Student: Which surface of the target, a Corynebacterium N-acetyltransferase, does this 63-residue minibinder cover?

Target: MTMLIRLALASDAPALARIRNWAAEESTALFDNTPVTVANRTRWLAEEPVVFVADVDGEVIGYASYGPFRVLTGYRHTVENSVYVLPGNQGAGIGTGLLQTLIAHAEANPDVHRMVVWIESTNEASLALHRRHGFEEKGRLTEVGYKCGRWLDVTILERAC

Starting binder: MEKIKILMTKEDLLEQYKIAEEEVKEIYEEYKENKGKEGEEEIKELLKVAMKMAEKLLEFIKR

This is the structural model for those sequences.
């Protein structure tokens, strides 16, 4: 059984919606409780600079992407990344493979100068993953999120590309 | 421990591009079958996105 990390195709939109909706419903990894449709993720694929998926025998179980950090044109060379891996698949190096691949893409992209990530501050696995890949903490926002019945801090990390 | 293959060499990207192009062709045939019918706009949007994904692969290969 081989686990592939590859660029997303339009046909991956249903899996991307499922993974994002899992993150929205069952975790603090995404500060949004609103599910998205397959059509929403189809359009998002065209808009996002890059999306990589982790594919196990045709089943997508994780993804990583980067897109605009902010919409004002002065920020156009800074991207924001996300990495999601479904439960039961952590610890097998999938998050590492997705993040490494995403970073390699960003480093080859002349339009990208910096990559920023926003991580819920108790997510030690994601914090450790990003620190191992050259991200440095630049700030912590106190109780800016509310989810799962509690106030949540966000840790901000960045790296050069 | 299962192997993780990262498909990022130029050879890997060219193979992915072939797969993306085949997907475009399949969706285009579906679009032709549904032209003038309910659901046409959804298939047209899917076709545009599939074409964009193939384009992104080609751009990355050129680097």
């Amino acid at each position: 059984m081989t686990m592939l990390i590859r660029l997303a195709l339009a046909s991956d939109a249903p899996a991307l919606a499922r993974i994002r909706n899992w993150a929205a419903e069952e975790s603090t990894a995404l500060f949004d409780n609103t599910p998205v449709t397959v059509a929403n993720r189809t359009r998002w694929l065209a808009e996002e600079p890059v999306v990589f998926v982790a594919d196990v025998d045709g089943e997508v179980i994780g993804y990583a992407s980067y897109g605009p950090f902010r919409v004002l044109t002065g920020y156009r060379h800074t991207v924001e990344n996300s990495v999601y891996v479904l439960p039961g698949n952590q610890g097998a190096g999938i998050g590492t493979g997705l993040l490494q691949t995403l970073i390699a893409h960003a480093e080859a992209n002349p339009d990208v100068h910096r990559m920023v990530v926003w991580i819920e501050s108790t997510n030690e696995a994601s914090l450790a993953l990003h620190r191992r890949h050259g991200f440095e903490e630049k700030g912590r926002l106190t109780e800016v999120g509310y989810k799962c019945g509690r106030w949540l801090d966000v840790t901000i990390l960045e790296r050069a590309c | 421990m299962e192997k993780i293959k990262i498909l990022m060499t130029k050879e890997d990207l060219l193979e992915q591009y072939k797969i993306a192009e085949e997907e475009v062709k399949e969706i285009y045939e579906e679009y032709k079958e549904n032209k003038g019918k309910e659901g046409e706009e959804e298939i047209k949007e899917l076709l545009k996105v599939a074409m964009k994904m193939a384009e992104k692969l080609l751009e990355f290969i050129k680097r």

Tutor: It covers the target's first strand, around M3 to L7, the turn after it, and nearby helices bearing T42, A46 and H105. The binder's N-terminal loop runs along that strand, with its two helices alongside. All structures and outcomes here are computed, not measured: we infer each change's effect from how a prediction rates the interface.

Student: What do the binder mutations K3M, I4A and L7I do?

Tutor: They are predicted to impair binding. Binder positions 3 and 7 lose their backbone hydrogen bonds to target M3 and I5, and the small alanine no longer reaches target I5 or G93. The loop's pairing with the strand probably loosens.

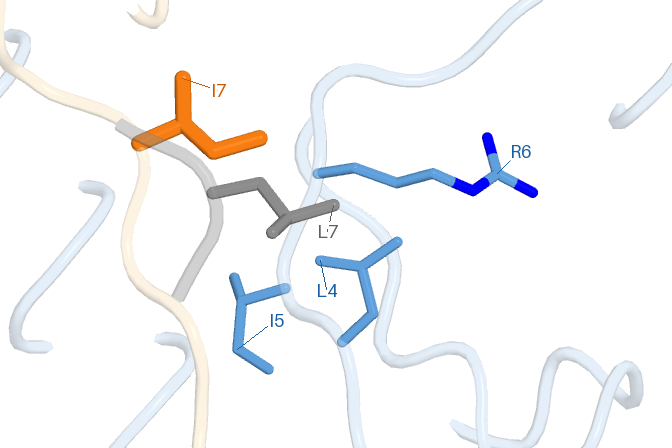
Binder mutation L7I is shown beside target L4, I5 and R6, with the old side chain gray, the new one orange and target residues blue. Throughout, dashed lines are the polar contacts of just the one model drawn; the discussion ignores those that don't recur across predictions.

Student: What about I19F, E23D and E45L?

Tutor: Predicted binding diminishes sharply, and the binder has no reliable placement. Its E23, on the first helix, normally hydrogen-bonds to target A10 and S11. The shorter aspartate may not reach, though the other mutations could also be responsible.

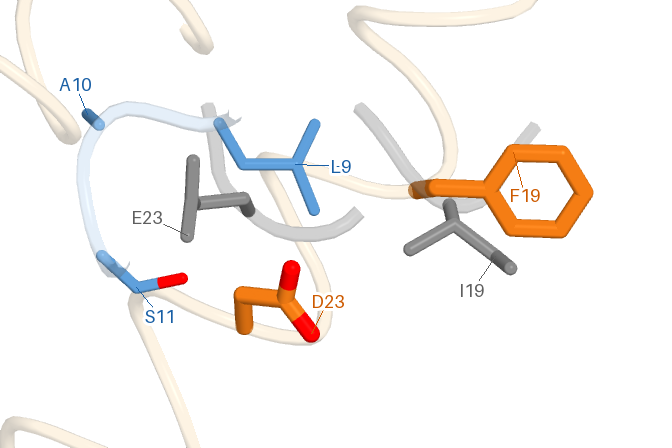
E23D and I19F are shown near target L9, A10 and S11.

Student: And V49A with K52R, on the second helix?

Tutor: This pair is predicted to boost binding and becomes the parent sequence, on which later rounds build. Alanine keeps valine's contact with target T42 but drops A46, while arginine lies against target A46 as lysine did. Binder L46 gains target A10 and T42, and binder M53 gains target L9. Less bulk may let the helix settle closer, although binder K56 gives up some hydrogen bonds.

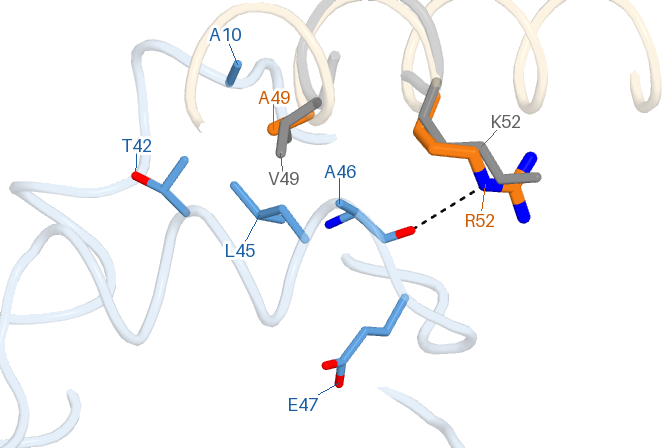
V49A and K52R appear with target A10, T42, L45, A46 and E47.

Student: How do Q16L, E22K and E45I fare?

Tutor: They are predicted to impair binding severely, leaving the pose uncertain. Leucine cannot make binder Q16's hydrogen bond to the backbone of target L7, which is one possible cause. Binder E22 and E45 had little or no contact to lose.

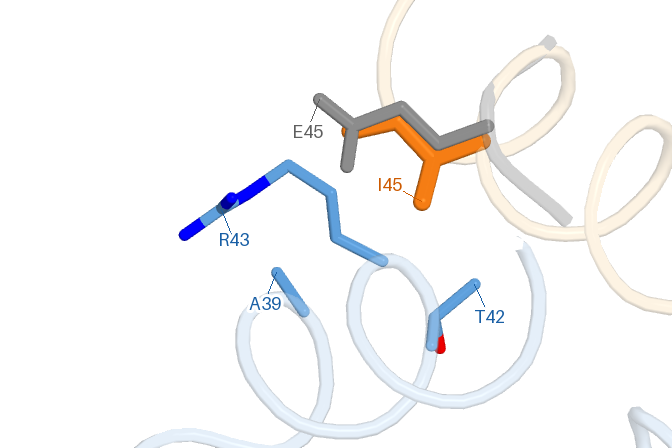
E45I is overlaid on the parent's pose near target A39, T42 and R43.

Student: What happens with M53N and K56L?

Tutor: Binding is predicted to diminish greatly. Asparagine hydrogen-bonds to target A8's backbone and still meets L9, but loses methionine's packing on target L45. Leucine gives up lysine's bonds to the backbone of target L45, E47 and P49. A polar group among greasy neighbors may be costly, but this round cannot separate the two mutations.

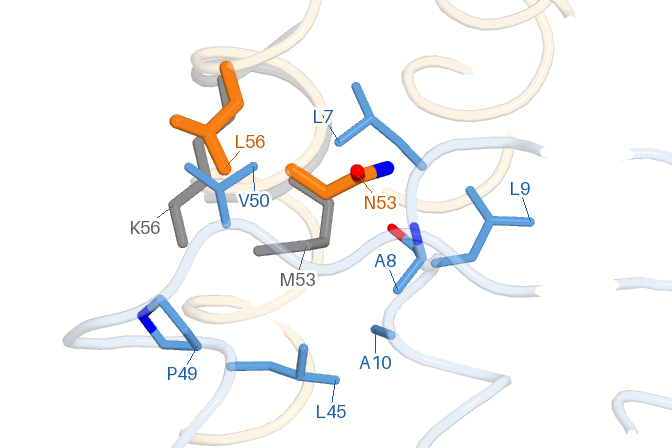
M53N and K56L are drawn with target L7, A8, L9, L45, P49 and V50.

Student: Suppose the round has K3W, E23T and K56Y.

Tutor: That is predicted to impair binding badly, and no dependable pose emerges. Threonine is probably too short for glutamate's bonds to target A10 and S11, and tyrosine puts a ring where lysine met the target's backbone.

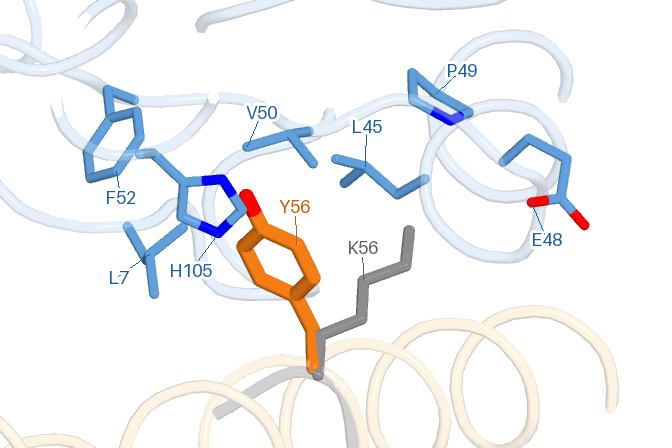
K56Y is superimposed on the parent's pose near target L45, E48, P49 and V50.

Student: And I4V, K56D and R63L?

Tutor: These are predicted to diminish binding. Valine holds target M3 but loses I5 and G93. Aspartate cannot donate hydrogen bonds as lysine does, and only grazes target P49. At the binder's tip, leucine meets target A108 instead of P110.

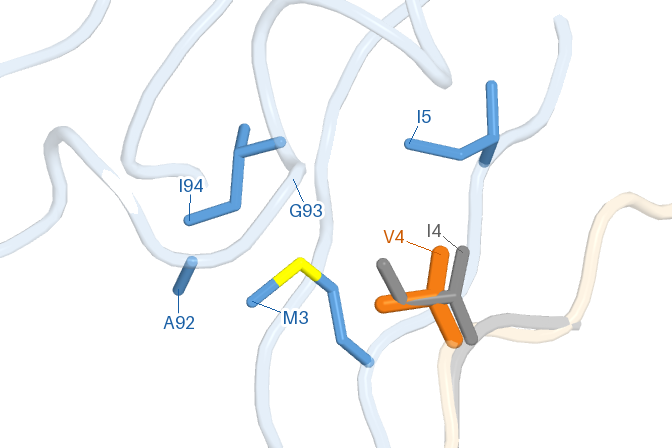
I4V is shown with target M3, I5, G93 and I94.

Student: What of I4K with A49M?

Tutor: A large drop in binding is predicted, with no trustworthy placement. Lysine brings charge to the nonpolar patch at target M3 and I5, and methionine may crowd the spot where alanine meets target T42.

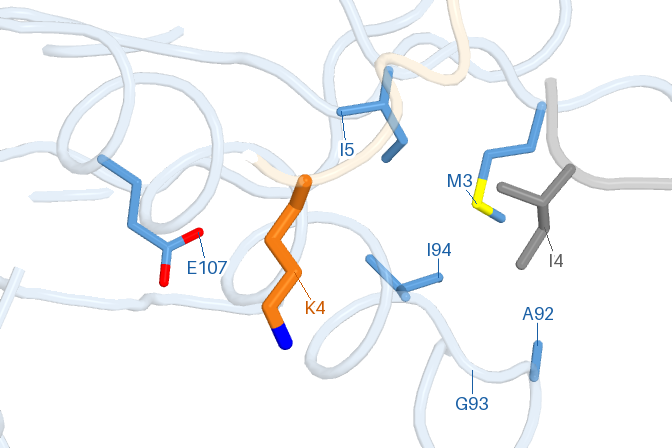
I4K is laid over the parent's pose beside target M3, I5 and G93.

Student: How about I4M, K56W and F60Y?

Tutor: Together they are predicted to impair binding greatly. Methionine keeps target M3 and I5 but misses G93. Tryptophan trades lysine's hydrogen bonds for packing on target V50 and H105, while tyrosine, like phenylalanine, rests on that histidine. The added bulk may fit poorly.

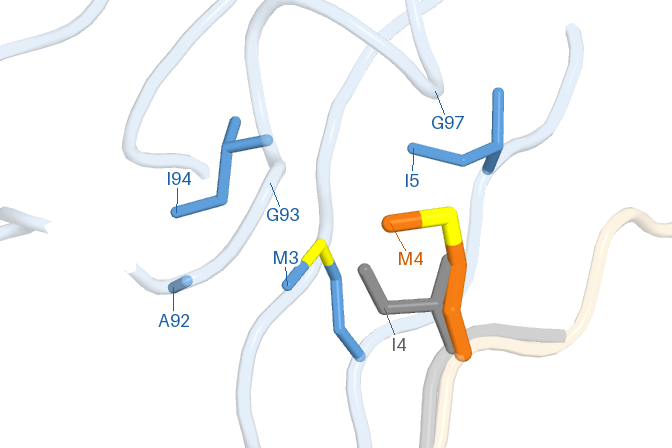
I4M appears beside target M3, I5 and G93.

Student: What comes of E45I, M53A and L57I?

Tutor: They are predicted to improve binding, and the parent sequence takes all three. Where glutamate only brushed the target, isoleucine packs against target T42 and R43. Alanine relinquishes most of methionine's packing, and binder position 57 stays on target L7. Binder K48 and A49 gain target A46 and L45 respectively, suggesting that the helix reseats. E45I alone therefore seems unlikely to explain the earlier loss with Q16L.

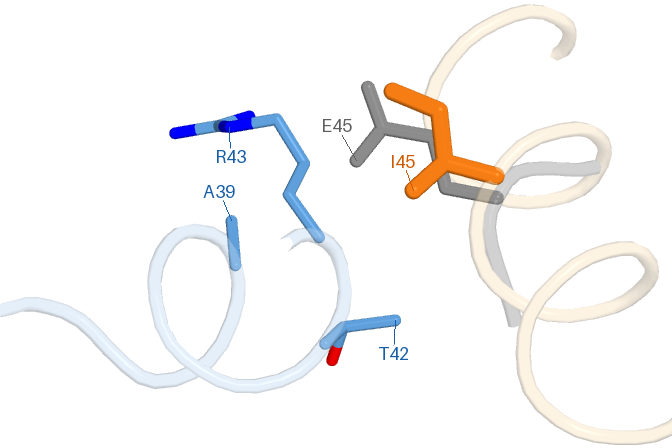
E45I is drawn against target A39, T42 and R43.

Student: And K3W, A50Y and R63S?

Tutor: Predicted binding diminishes steeply. Tryptophan preserves the backbone pairing with target M3. Tyrosine reaches target A10 and S11, which alanine hardly approached, but binder E23 loses its bond to that serine's backbone, perhaps through crowding. The short serine at 63 also forfeits arginine's hydrogen bond to target A108 and its packing there.

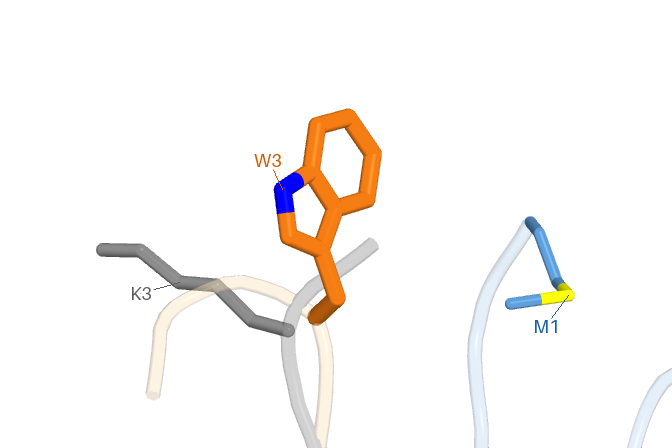
K3W is shown near target M1.

Student: What do R52S, K56Y and R63L do?

Tutor: They are predicted to impair binding heavily. Serine and tyrosine both hydrogen-bond to target E48, and the ring packs against target P49 and V50. However, binder position 52 leaves target A46, lysine's backbone bonds disappear, and position 63 loses its bond to target A108. The new contacts apparently do not compensate.

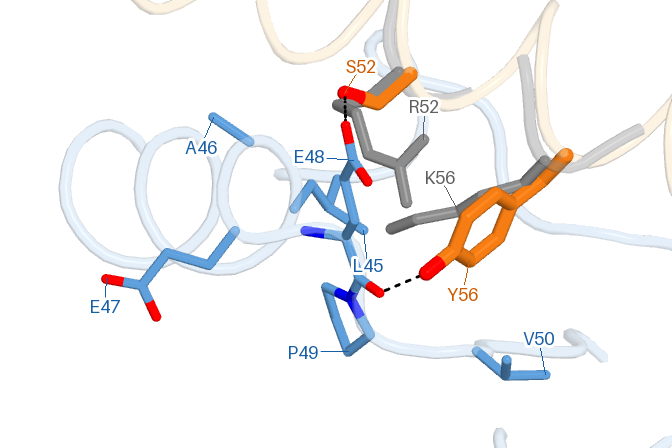
K56Y and R52S appear with target L45 through V50.

Student: What about E2L, I4L and Q16D?

Tutor: This set is predicted to diminish binding. Leucine at 2 adds packing on target M3 and A92, but leucine at 4 loses target I5 and G93, and binder K5 loses its backbone pairing with target I5. Isoleucine's shape may matter as well as its greasiness. Binder position 16 only skims target R6, before and after.

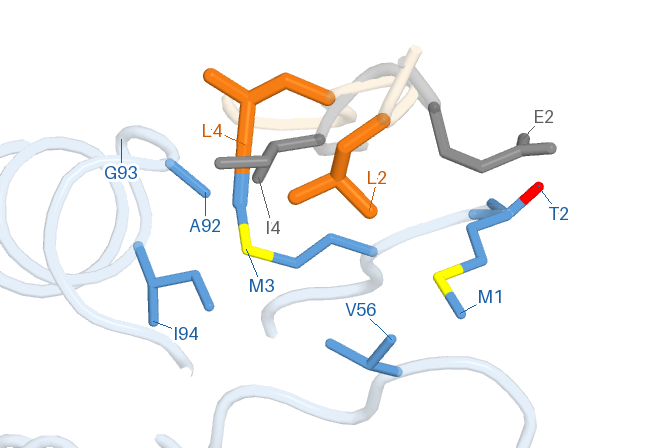
I4L and E2L are drawn with target M1, M3, A92 and G93.

Student: And M8N, K56L and F60M?

Tutor: They are predicted to boost binding and join the parent sequence. Asparagine abandons target F52 and T101, but the flexible methionine at 60 reaches target L7 and F52 while keeping phenylalanine's contact with H105. Leucine makes only light contact, and binder R52 now hydrogen-bonds to the backbone of target L45 and E47, seemingly inheriting lysine's job. K56L also accompanied a loss with M53N, so its neighbors appear to matter.

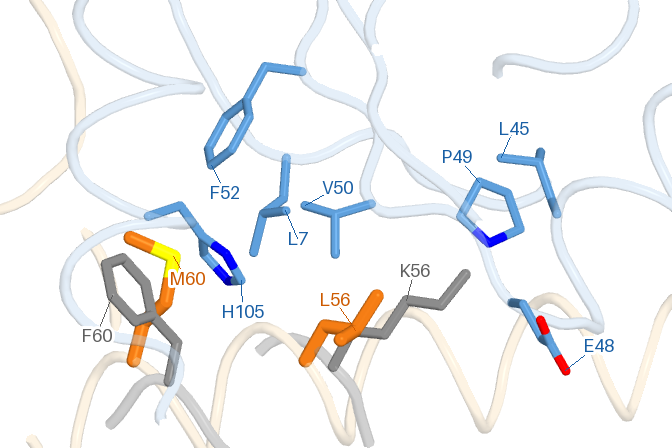
K56L and F60M are shown with target L7, P49, V50, F52 and H105.

Student: How do K18A, E22K and E55R compare?

Tutor: They are predicted to leave binding about the same, so the parent sequence stays. None of these positions touches the target steadily, before or after, which may be why even charge reversals are tolerated.

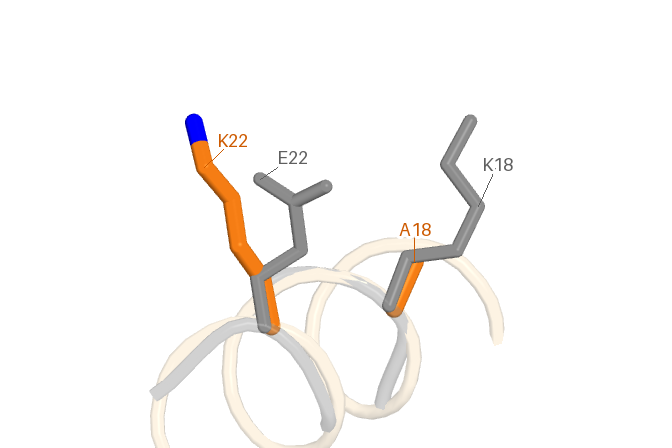
K18A and E22K are shown with no target residue close enough to draw.

Student: And E2S, Y17L and E21I?

Tutor: Predicted binding is essentially unchanged, and they are not kept. Serine newly brushes target M1 and M3, while the two helix positions remain out of contact.

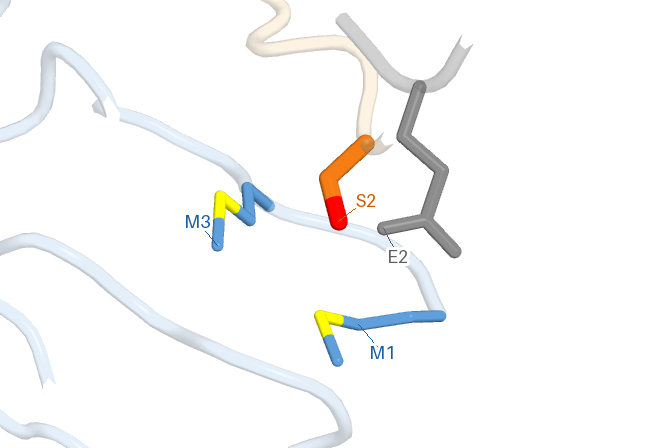
E2S appears near target M1 and M3.

Student: What about E2S, L7V and I27V?

Tutor: No real change in binding is predicted, so the parent sequence stands. Valine at 7 loses target L4 but retains R6 and the backbone bond to target I5, suggesting that the pairing matters more than side-chain size. Binder position 27 has no steady contact either way.

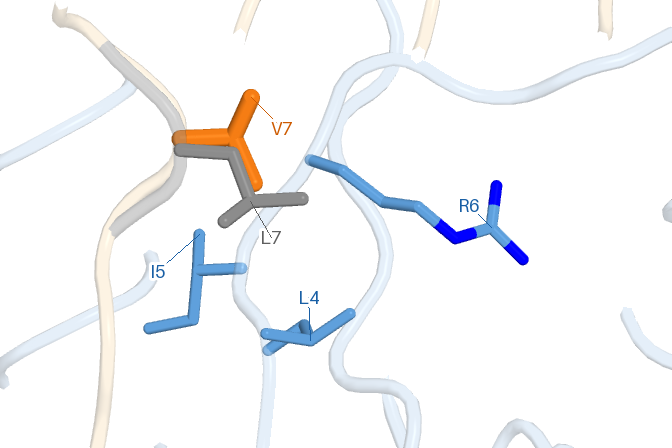
L7V is drawn beside target L4, I5 and R6.

Student: Which design is best overall?

Tutor: The one carrying M8N, E45I, V49A, K52R, M53A, K56L, L57I and F60M. It is predicted to bind far better than the start, with a confidently modelled interface.

Its sequence is: MEKIKILNTKEDLLEQYKIAEEEVKEIYEEYKENKGKEGEEEIKILLKAAMRAAELILEMIKR

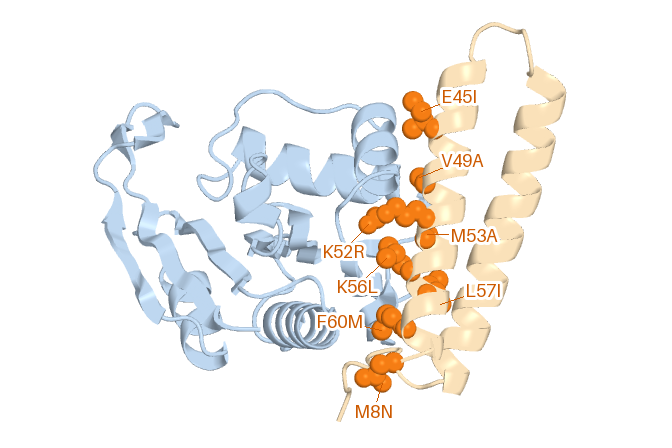
The whole final complex shows the target in pale blue and the binder in pale orange, with changed side chains as orange spheres.

Student: So what does this target want from a binder?

Tutor: The predictions favor a loop whose backbone, at binder positions 5 and 7, pairs with the target's first strand, with isoleucine at 4 on target M3, I5 and G93. They favor glutamate at binder 23 for target S11, and a long hydrogen-bond donor, arginine at 52, for the backbone from target L45 to P49.

Elsewhere on the binder's second helix, they favor nonpolar side chains: isoleucine at 45 against target T42 and R43, small alanines at 49 and 53, isoleucine at 57 on target L7, and methionine at 60 reaching target L7, F52 and H105. Arginine stays at 63, beside target A108.

They disfavor replacing binder I4 or R63, shortening E23, and placing aromatic rings at 50 or 56. Every round combines mutations, though, so each single-position preference remains an inference.